The target is a cupin type-2 domain-containing protein from an Acidimicrobiaceae bacterium.

Target sequence: MSRTEFDRIRTEGGYDEPYVVDFAVRGNPEMHAHPFDAVLLMTSGEFTLKFESNEQQMRAGDLCMVEAGTLHAEVCNAGEAIAIAAARPVSS

Starting nanobody, numbered sequentially along the chain: EVQLVESGGGVVQPGGSLRLSCAASGSTSGAYIMAWYRQAPGKQRELVALIMKGGRISSADSVKGRFTISRVNAKDTVYLQMNSLRPEDTALYYCYMWLLYNGRAPGYWGQGTLVTVSS

This is the structural model for those sequences.
Amino acid sequence: MSRTEFDRIRTEGGYDEPYVVDFAVRGNPEMHAHPFDAVLLMTSGEFTLKFESNEQQMRAGDLCMVEAGTLHAEVCNAGEAIAIAAARPVSS
Amino acid sequence: EVQLVESGGGVVQPGGSLRLSCAASGSTSGAYIMAWYRQAPGKQRELVALIMKGGRISSADSVKGRFTISRVNAKDTVYLQMNSLRPEDTALYYCYMWLLYNGRAPGYWGQGTLVTVSS
């Protein structure tokens, strides 16, 4: 997935300004949830995105969306796991 | 440690107005998301209104036209102007902020401020 395609998804989906995150530094290995929808595109490195019943390996070029309220954890054993990410409010 | 401090709750008559405010204190690096949630007795916590750093707003259909969310980024402060209050708006109102640069658990909740709308 390219940055251009990520930006199209972000704009069309009503996501706000993107930000950079390194899950090697900021990943939360404990199950948590957030009250907003998030989208991310991996740009370098790797980490494991864990859900209640499955997990997904995230590497450069991989895109993932995590809906508000979804329990997940970010487990990174690599030296870096850099993504560009954005969030949007939940429509009610 | 970051702490959210809410104020502005109280008892009002139907049709009345209240303004809630919430400020982040402690070590903050700025909020990406600010929101108000509410929880009535016996009900699940629900989103009332949310405002992004870029100003994008979302609000529950039940409060559209009556409640207005706003924020002051330089002070990490969020407001909820509540007009035309109804008894069904009675709830504990929680402030929520998502702080971009605060550790592994960037989401913070306030302890809540009670709003009671009764005749």

All structures and binding outcomes described here were computed rather than measured.

The first trial applied W98V/R104V/A105Y to CDR3 of the starting nanobody, which served as the reference until a variant surpassed it. W98 had rested against target Y19 and F36, R104 had touched target G27, and A105 had made no consistent contact. The predicted result was a large regression. The variant could not be placed reliably on the target, and it was set aside. Replacing a broad indole with valine may have left the two target rings uncovered, although the other mutations could have contributed.

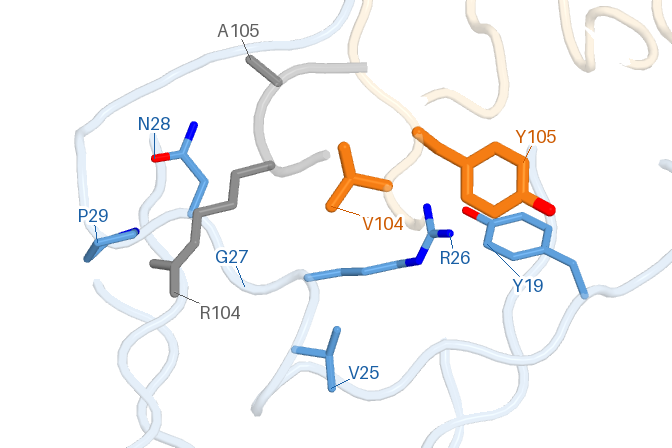
R104V and A105Y, with the variant laid onto the earlier pose near target R26 and G27, show old side chains in gray, new ones in orange and target residues in blue. Dashes in these pictures mark polar contacts in a single prediction; a bond that most other predictions lack is treated as absent in the text.

Trial 2 introduced three charges with G54K/L100R/Y101E. The backbone of G54, in CDR2, had hydrogen-bonded to target D16. In CDR3, L100 had lain against target Y19, and the backbones of L100 and Y101 had bonded to target R26. With these mutations, the binder was expected to grip far more loosely than the reference. No dependable pose emerged. Arginine may have been a poor substitute for leucine on the Y19 ring, but its effect was not isolated.

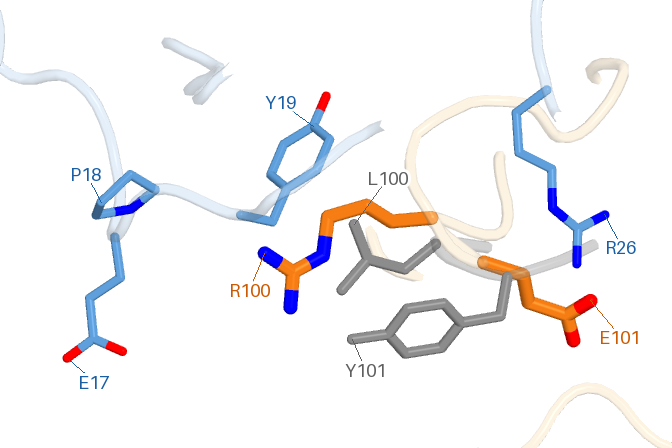
L100R and Y101E are shown with target E17, P18, Y19 and R26.

Trial 3, S58A, removed a CDR2 hydroxyl that had hydrogen-bonded to the backbone of target V90. Predicted affinity diminished, and the binding geometry became uncertain. Since nothing else had changed, this small polar contact probably helped fix CDR2 against the target's C-terminal segment.

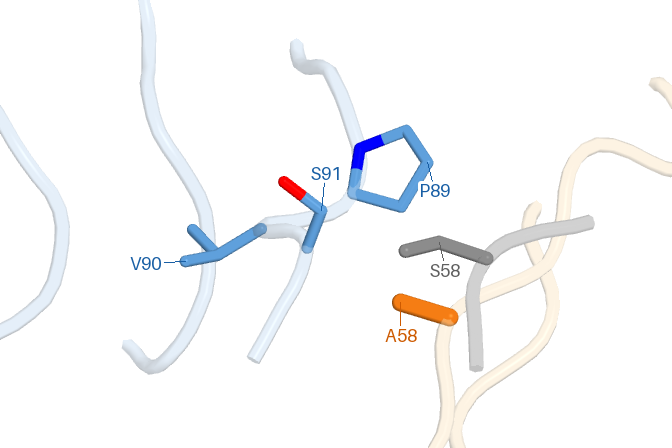
S58A is shown beside target P89, V90 and S91.

Trial 4 combined the same mutation with two others in CDR2, giving L50F/M52I/S58A. L50 had touched target P89, M52 had spread across target D16, A87 and P89, and S58 had supplied the bond to V90. The computed outcome was a heavy loss, with no trustworthy pose. The drop exceeded that of S58A alone, suggesting that the bulkier phenylalanine, the less flexible isoleucine, or both fitted poorly around P89.

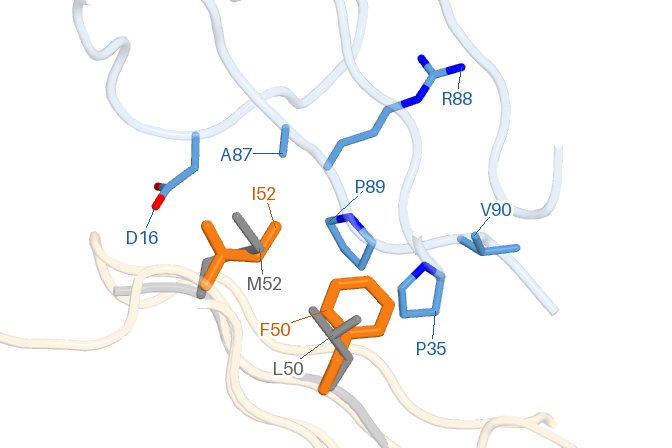
M52I and L50F, with the variant laid onto the earlier pose, are shown near target D16, P35, A87 and P89.

Trial 5 was I33V/L50V/G54S. I33, in CDR1, had leaned on target F36, L50 had met target P89, and G54 had held target D16 through its backbone alone. The modelling suggested a much more potent binder, and this variant became the reference. V33 kept the F36 contact, V50 reached target P35 as well as P89, and binder L47 also met P35. S54 added a side-chain hydrogen bond to D16. The shorter hydrophobic residues may have let the surfaces settle closer while serine secured the carboxylate, though no single mutation could be credited.

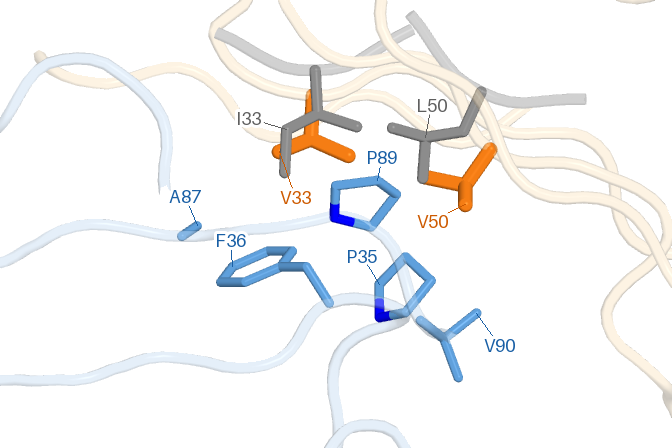
L50V and I33V are shown with target P35, F36, A87 and P89.

Trial 6, S54I, replaced the serine that bonded to target D16 through both backbone and side chain. It was predicted to be a regression from the reference. I54 retained the backbone bond but offered D16 only nonpolar contact, and binder R56 lost a salt bridge to the same aspartate. Isoleucine, which branches close to the backbone, may have disturbed the arrangement of polar groups around D16.

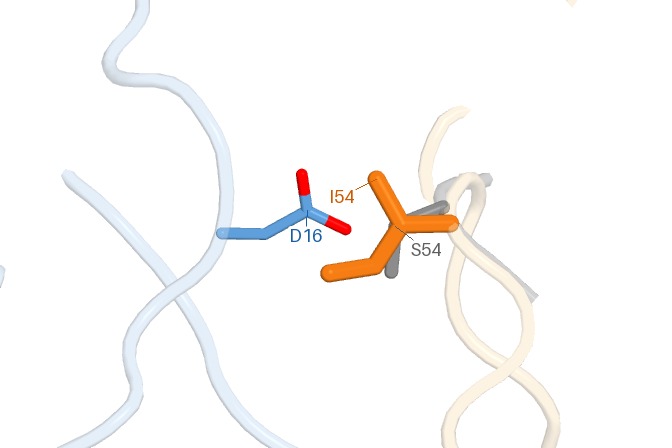
S54I is shown next to target D16.

Trial 7 made V33A/V50L/N102T. V33 had contacted target F36, V50 had sat against target P35 and P89, and N102, in CDR3, had only grazed target R26. The modelled grip was far weaker than that of the reference, and no clear pose was found. Shrinking one valine while enlarging the other plausibly spoiled the hydrophobic fit, although a role for N102T could not be excluded.

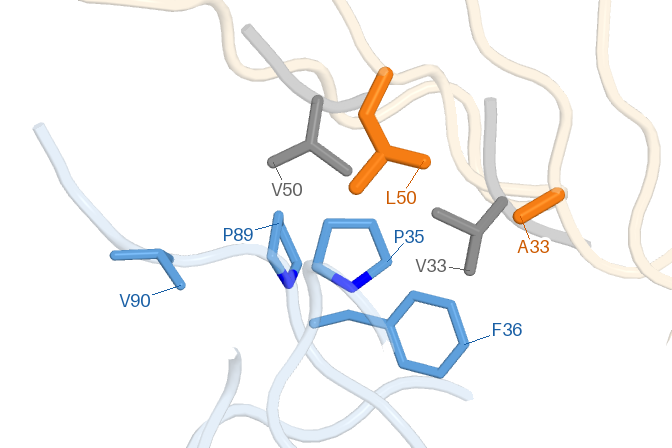
V50L and V33A are shown with target P35, F36, P89 and V90.

Trial 8, W98Y, exchanged the aromatic residue lying against target Y19 and F36. Computed affinity improved, and the mutation was carried forward. Y98 preserved both contacts and formed a hydrogen bond to Y19, while binder A35 came into contact with target P35. The smaller ring may have allowed closer seating, with the hydroxyl a possible further benefit.

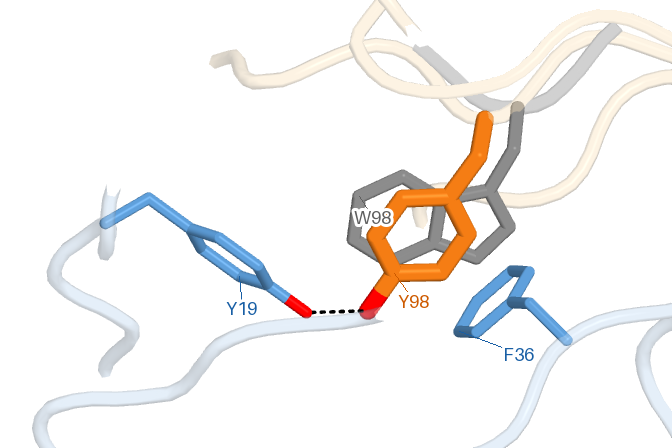
W98Y is shown with target Y19 and F36.

Trial 9 was V50L/Y98F/Y101E. V50 had touched target P35 and P89, Y98 had contacted target F36 and bonded to target Y19, and Y101 had merely brushed target R26. Against the reference, the predicted outcome was a loss. L50 and F98 kept the nonpolar contacts, and the backbone of E101 bonded to R26, but the hydrogen bond to Y19 disappeared. So did the contact of binder A35 with P35, the backbone bond of binder S54 to D16, and the contact of binder R56 with G14. These scattered losses suggested a shift in seating, perhaps caused by the longer leucine.

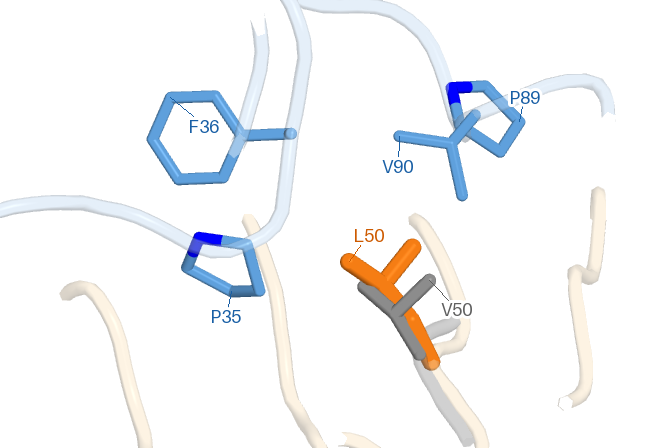
V50L is shown among target P35, F36, P89 and V90.

Trial 10, S29F, placed a large ring at a CDR1 position that had no lasting contact with the target. The binder was predicted to be much less potent. F29 found no partner either, but binder Y32 lost its contacts with target D16 and A87, including the bond to the A87 backbone. New contacts from binder Y98 to P35 and binder L100 to F36 did not compensate. The effect appeared indirect, possibly a change in loop shape, and the contacts did not fully explain its size.

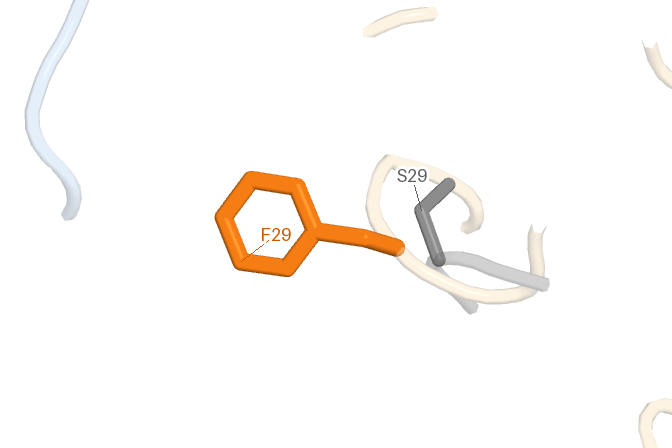
S29F is shown with no target residue close enough to be drawn.

Trial 11 altered all three CDRs with V33Q/I57T/Y98G. V33 and Y98 had both met target F36, Y98 had also engaged target Y19, and I57 had scarcely reached target P89. The calculation showed a severe regression, and the binder had no well-defined placement. A polar glutamine and the removal of an entire ring probably deprived F36 of its nonpolar cover, though the mutations were not tested separately.

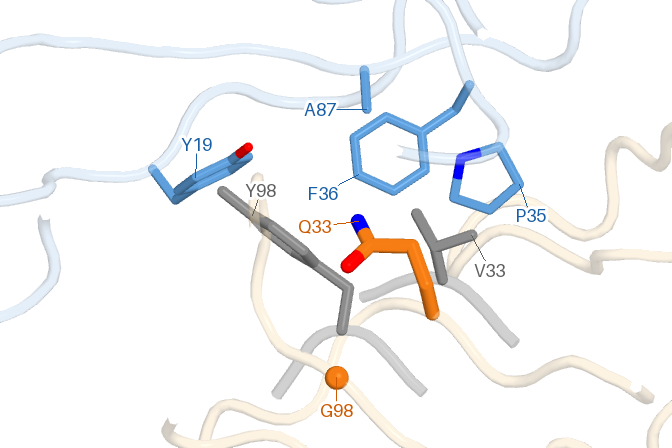
V33Q and Y98G are shown with target Y19, P35, F36 and A87.

Trial 12 was Y32V/S58L/L99K. Y32 had touched target D16, E17, Y19 and A87, bonding to the backbones of E17 and A87. S58 had bonded to the backbone of target V90, and the backbone of L99 to target R26. The variant was expected to hold the target far more loosely than the reference did. V32 retained only Y19, L58 met P89 in place of V90, and K99 had no stable contact. Binder S54 gained a contact with E17, but binder A35, L47 and V50 all came away from target P35. The missing hydroxyl at 58 was a plausible contributor, given the result for S58A.

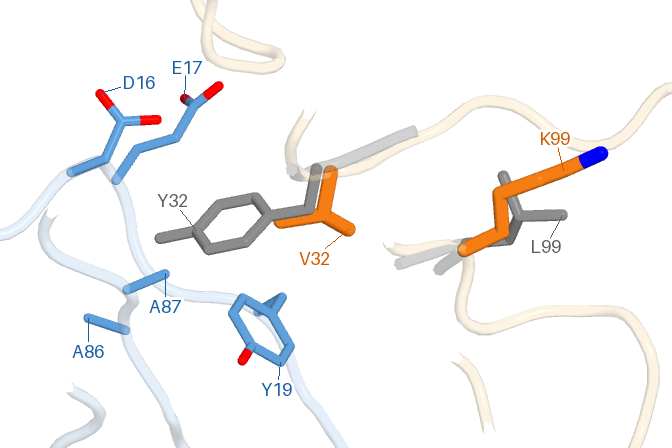
Y32V and L99K are shown with target D16, E17, Y19 and A87.

Trial 13, S54L, again replaced the serine that bonded twice to target D16. Predicted affinity was roughly retained, and the reference kept S54. L54 preserved the backbone bond and lay against target D16 and E17. The serine hydroxyl thus appeared replaceable. Leucine branches farther from the backbone than isoleucine does, and may have fitted more easily while making up for the lost bond with extra contact.

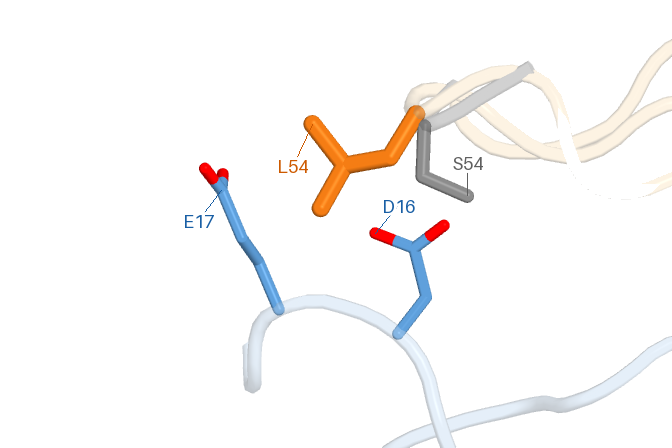
S54L is shown beside target D16 and E17.

Trial 14, P106D, changed a CDR3 proline that had rested against target R26. The computed outcome was a gain, and the variant became the reference. D106 formed a salt bridge with R26. The backbone of binder A105 bonded to R26 as that of L99 let go, and binder G103 made a backbone-to-backbone hydrogen bond with target D22. Charge pairing was the likely benefit, perhaps helped by freeing the loop from the proline's constraint.

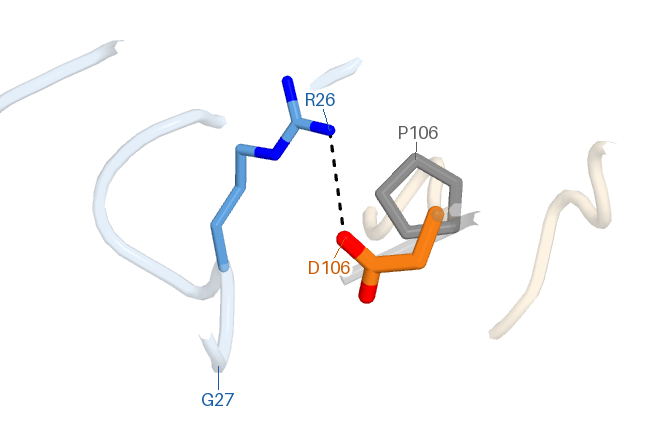
P106D is shown with target R26 and G27.

Trial 15, Y32L, replaced the CDR1 tyrosine that touched target D16, Y19 and A87 and bonded to the backbones of E17 and A87. The modelling left the binder about as potent as the reference, which stayed in place. L32 touched only Y19, binder M52 lost contact with D16, and binder Y98 lost its hydrogen bond to Y19. The contacts did not explain why so many losses cost so little, but those bonds were evidently dispensable in this background.

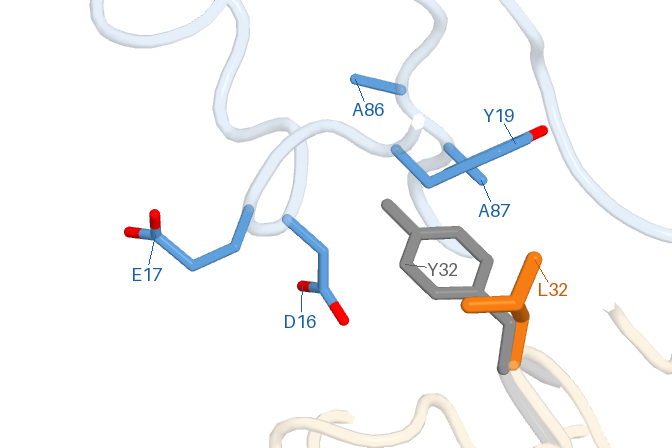
Y32L is shown with target D16, E17, Y19 and A87.

Trial 16 was Y32L/Y101N/G103R. Y32 had the contacts just described, Y101 had no persistent partner, and G103 had bonded to target D22 through its backbone. The prediction was an improvement on the reference, and all three mutations were kept. L32 and its neighbors behaved as in the previous trial, and N101 made no steady contact. R103 kept the backbone bond, extended along target V20, V21 and D22, and formed a salt bridge with D22. Because Y32L alone had been neutral, arginine was the likeliest source of the gain, although it was not separated from Y101N.

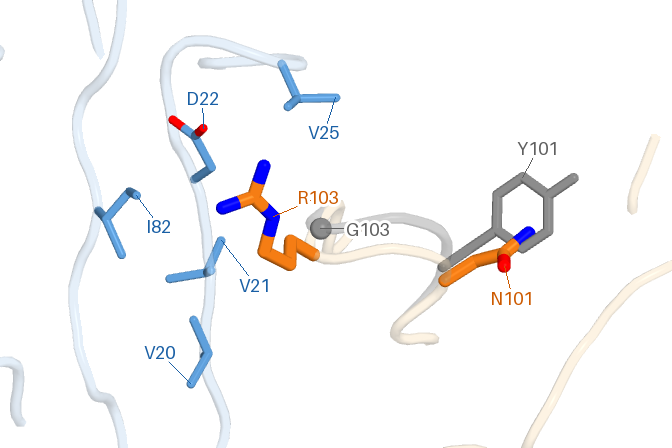
G103R and Y101N are shown near target V20, V21, D22, V25 and I82.

This variant was the best design overall. It carried Y32L/I33V/L50V/G54S/W98Y/Y101N/G103R/P106D and was predicted to bind far better than the starting nanobody, with a well-defined interface.

Final sequence: EVQLVESGGGVVQPGGSLRLSCAASGSTSGALVMAWYRQAPGKQRELVAVIMKSGRISSADSVKGRFTISRVNAKDTVYLQMNSLRPEDTALYYCYMYLLNNRRADGYWGQGTLVTVSS

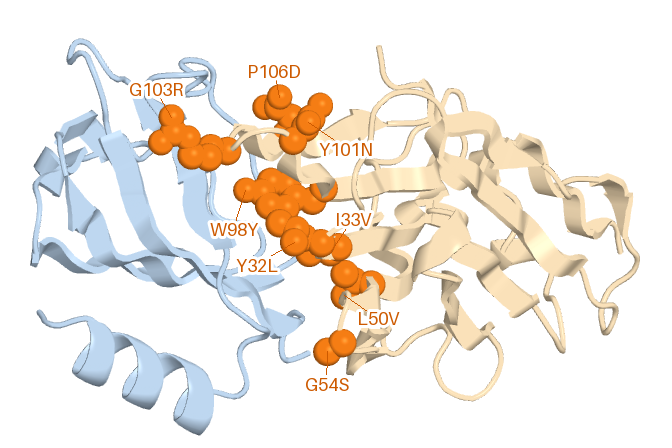
The final complex is shown with the target in pale blue, the binder in pale orange and the side chains that differ from the start as orange spheres.

The predictions favored a closely fitted nonpolar surface over target Y19, P35, F36 and P89. Valines at binder positions 33 and 50, adopted together, suited this patch, with A35, Y37, L47 and Y96 surrounding target P35 and the flexible M52 spanning target F36, A87, R88 and P89. Position 98 did best with tyrosine against F36, and leucines at 32 and 100 covered Y19.

Around that patch, the predictions favored specific polar partners. In CDR2, S58 bonded to the target's V90 backbone, R56 to its G14 backbone, and K53 and S54 to D16, with leucine also tolerated at 54. In CDR3, the preferred side chains opposed the target's charges: aspartate at 106 for R26 and, probably, arginine at 103 for D22. Binder R104 remained close to the like-charged R26, a possible repulsion that was never tested alone.

The single mutations to avoid on these predictions were alanine at 58, isoleucine at 54 and phenylalanine at 29, even though position 29 lay off the interface. Combinations that removed the ring at 98, made 33 very small or polar, or put a residue larger than valine at 50 also fared poorly, though the individual contributions remained unresolved.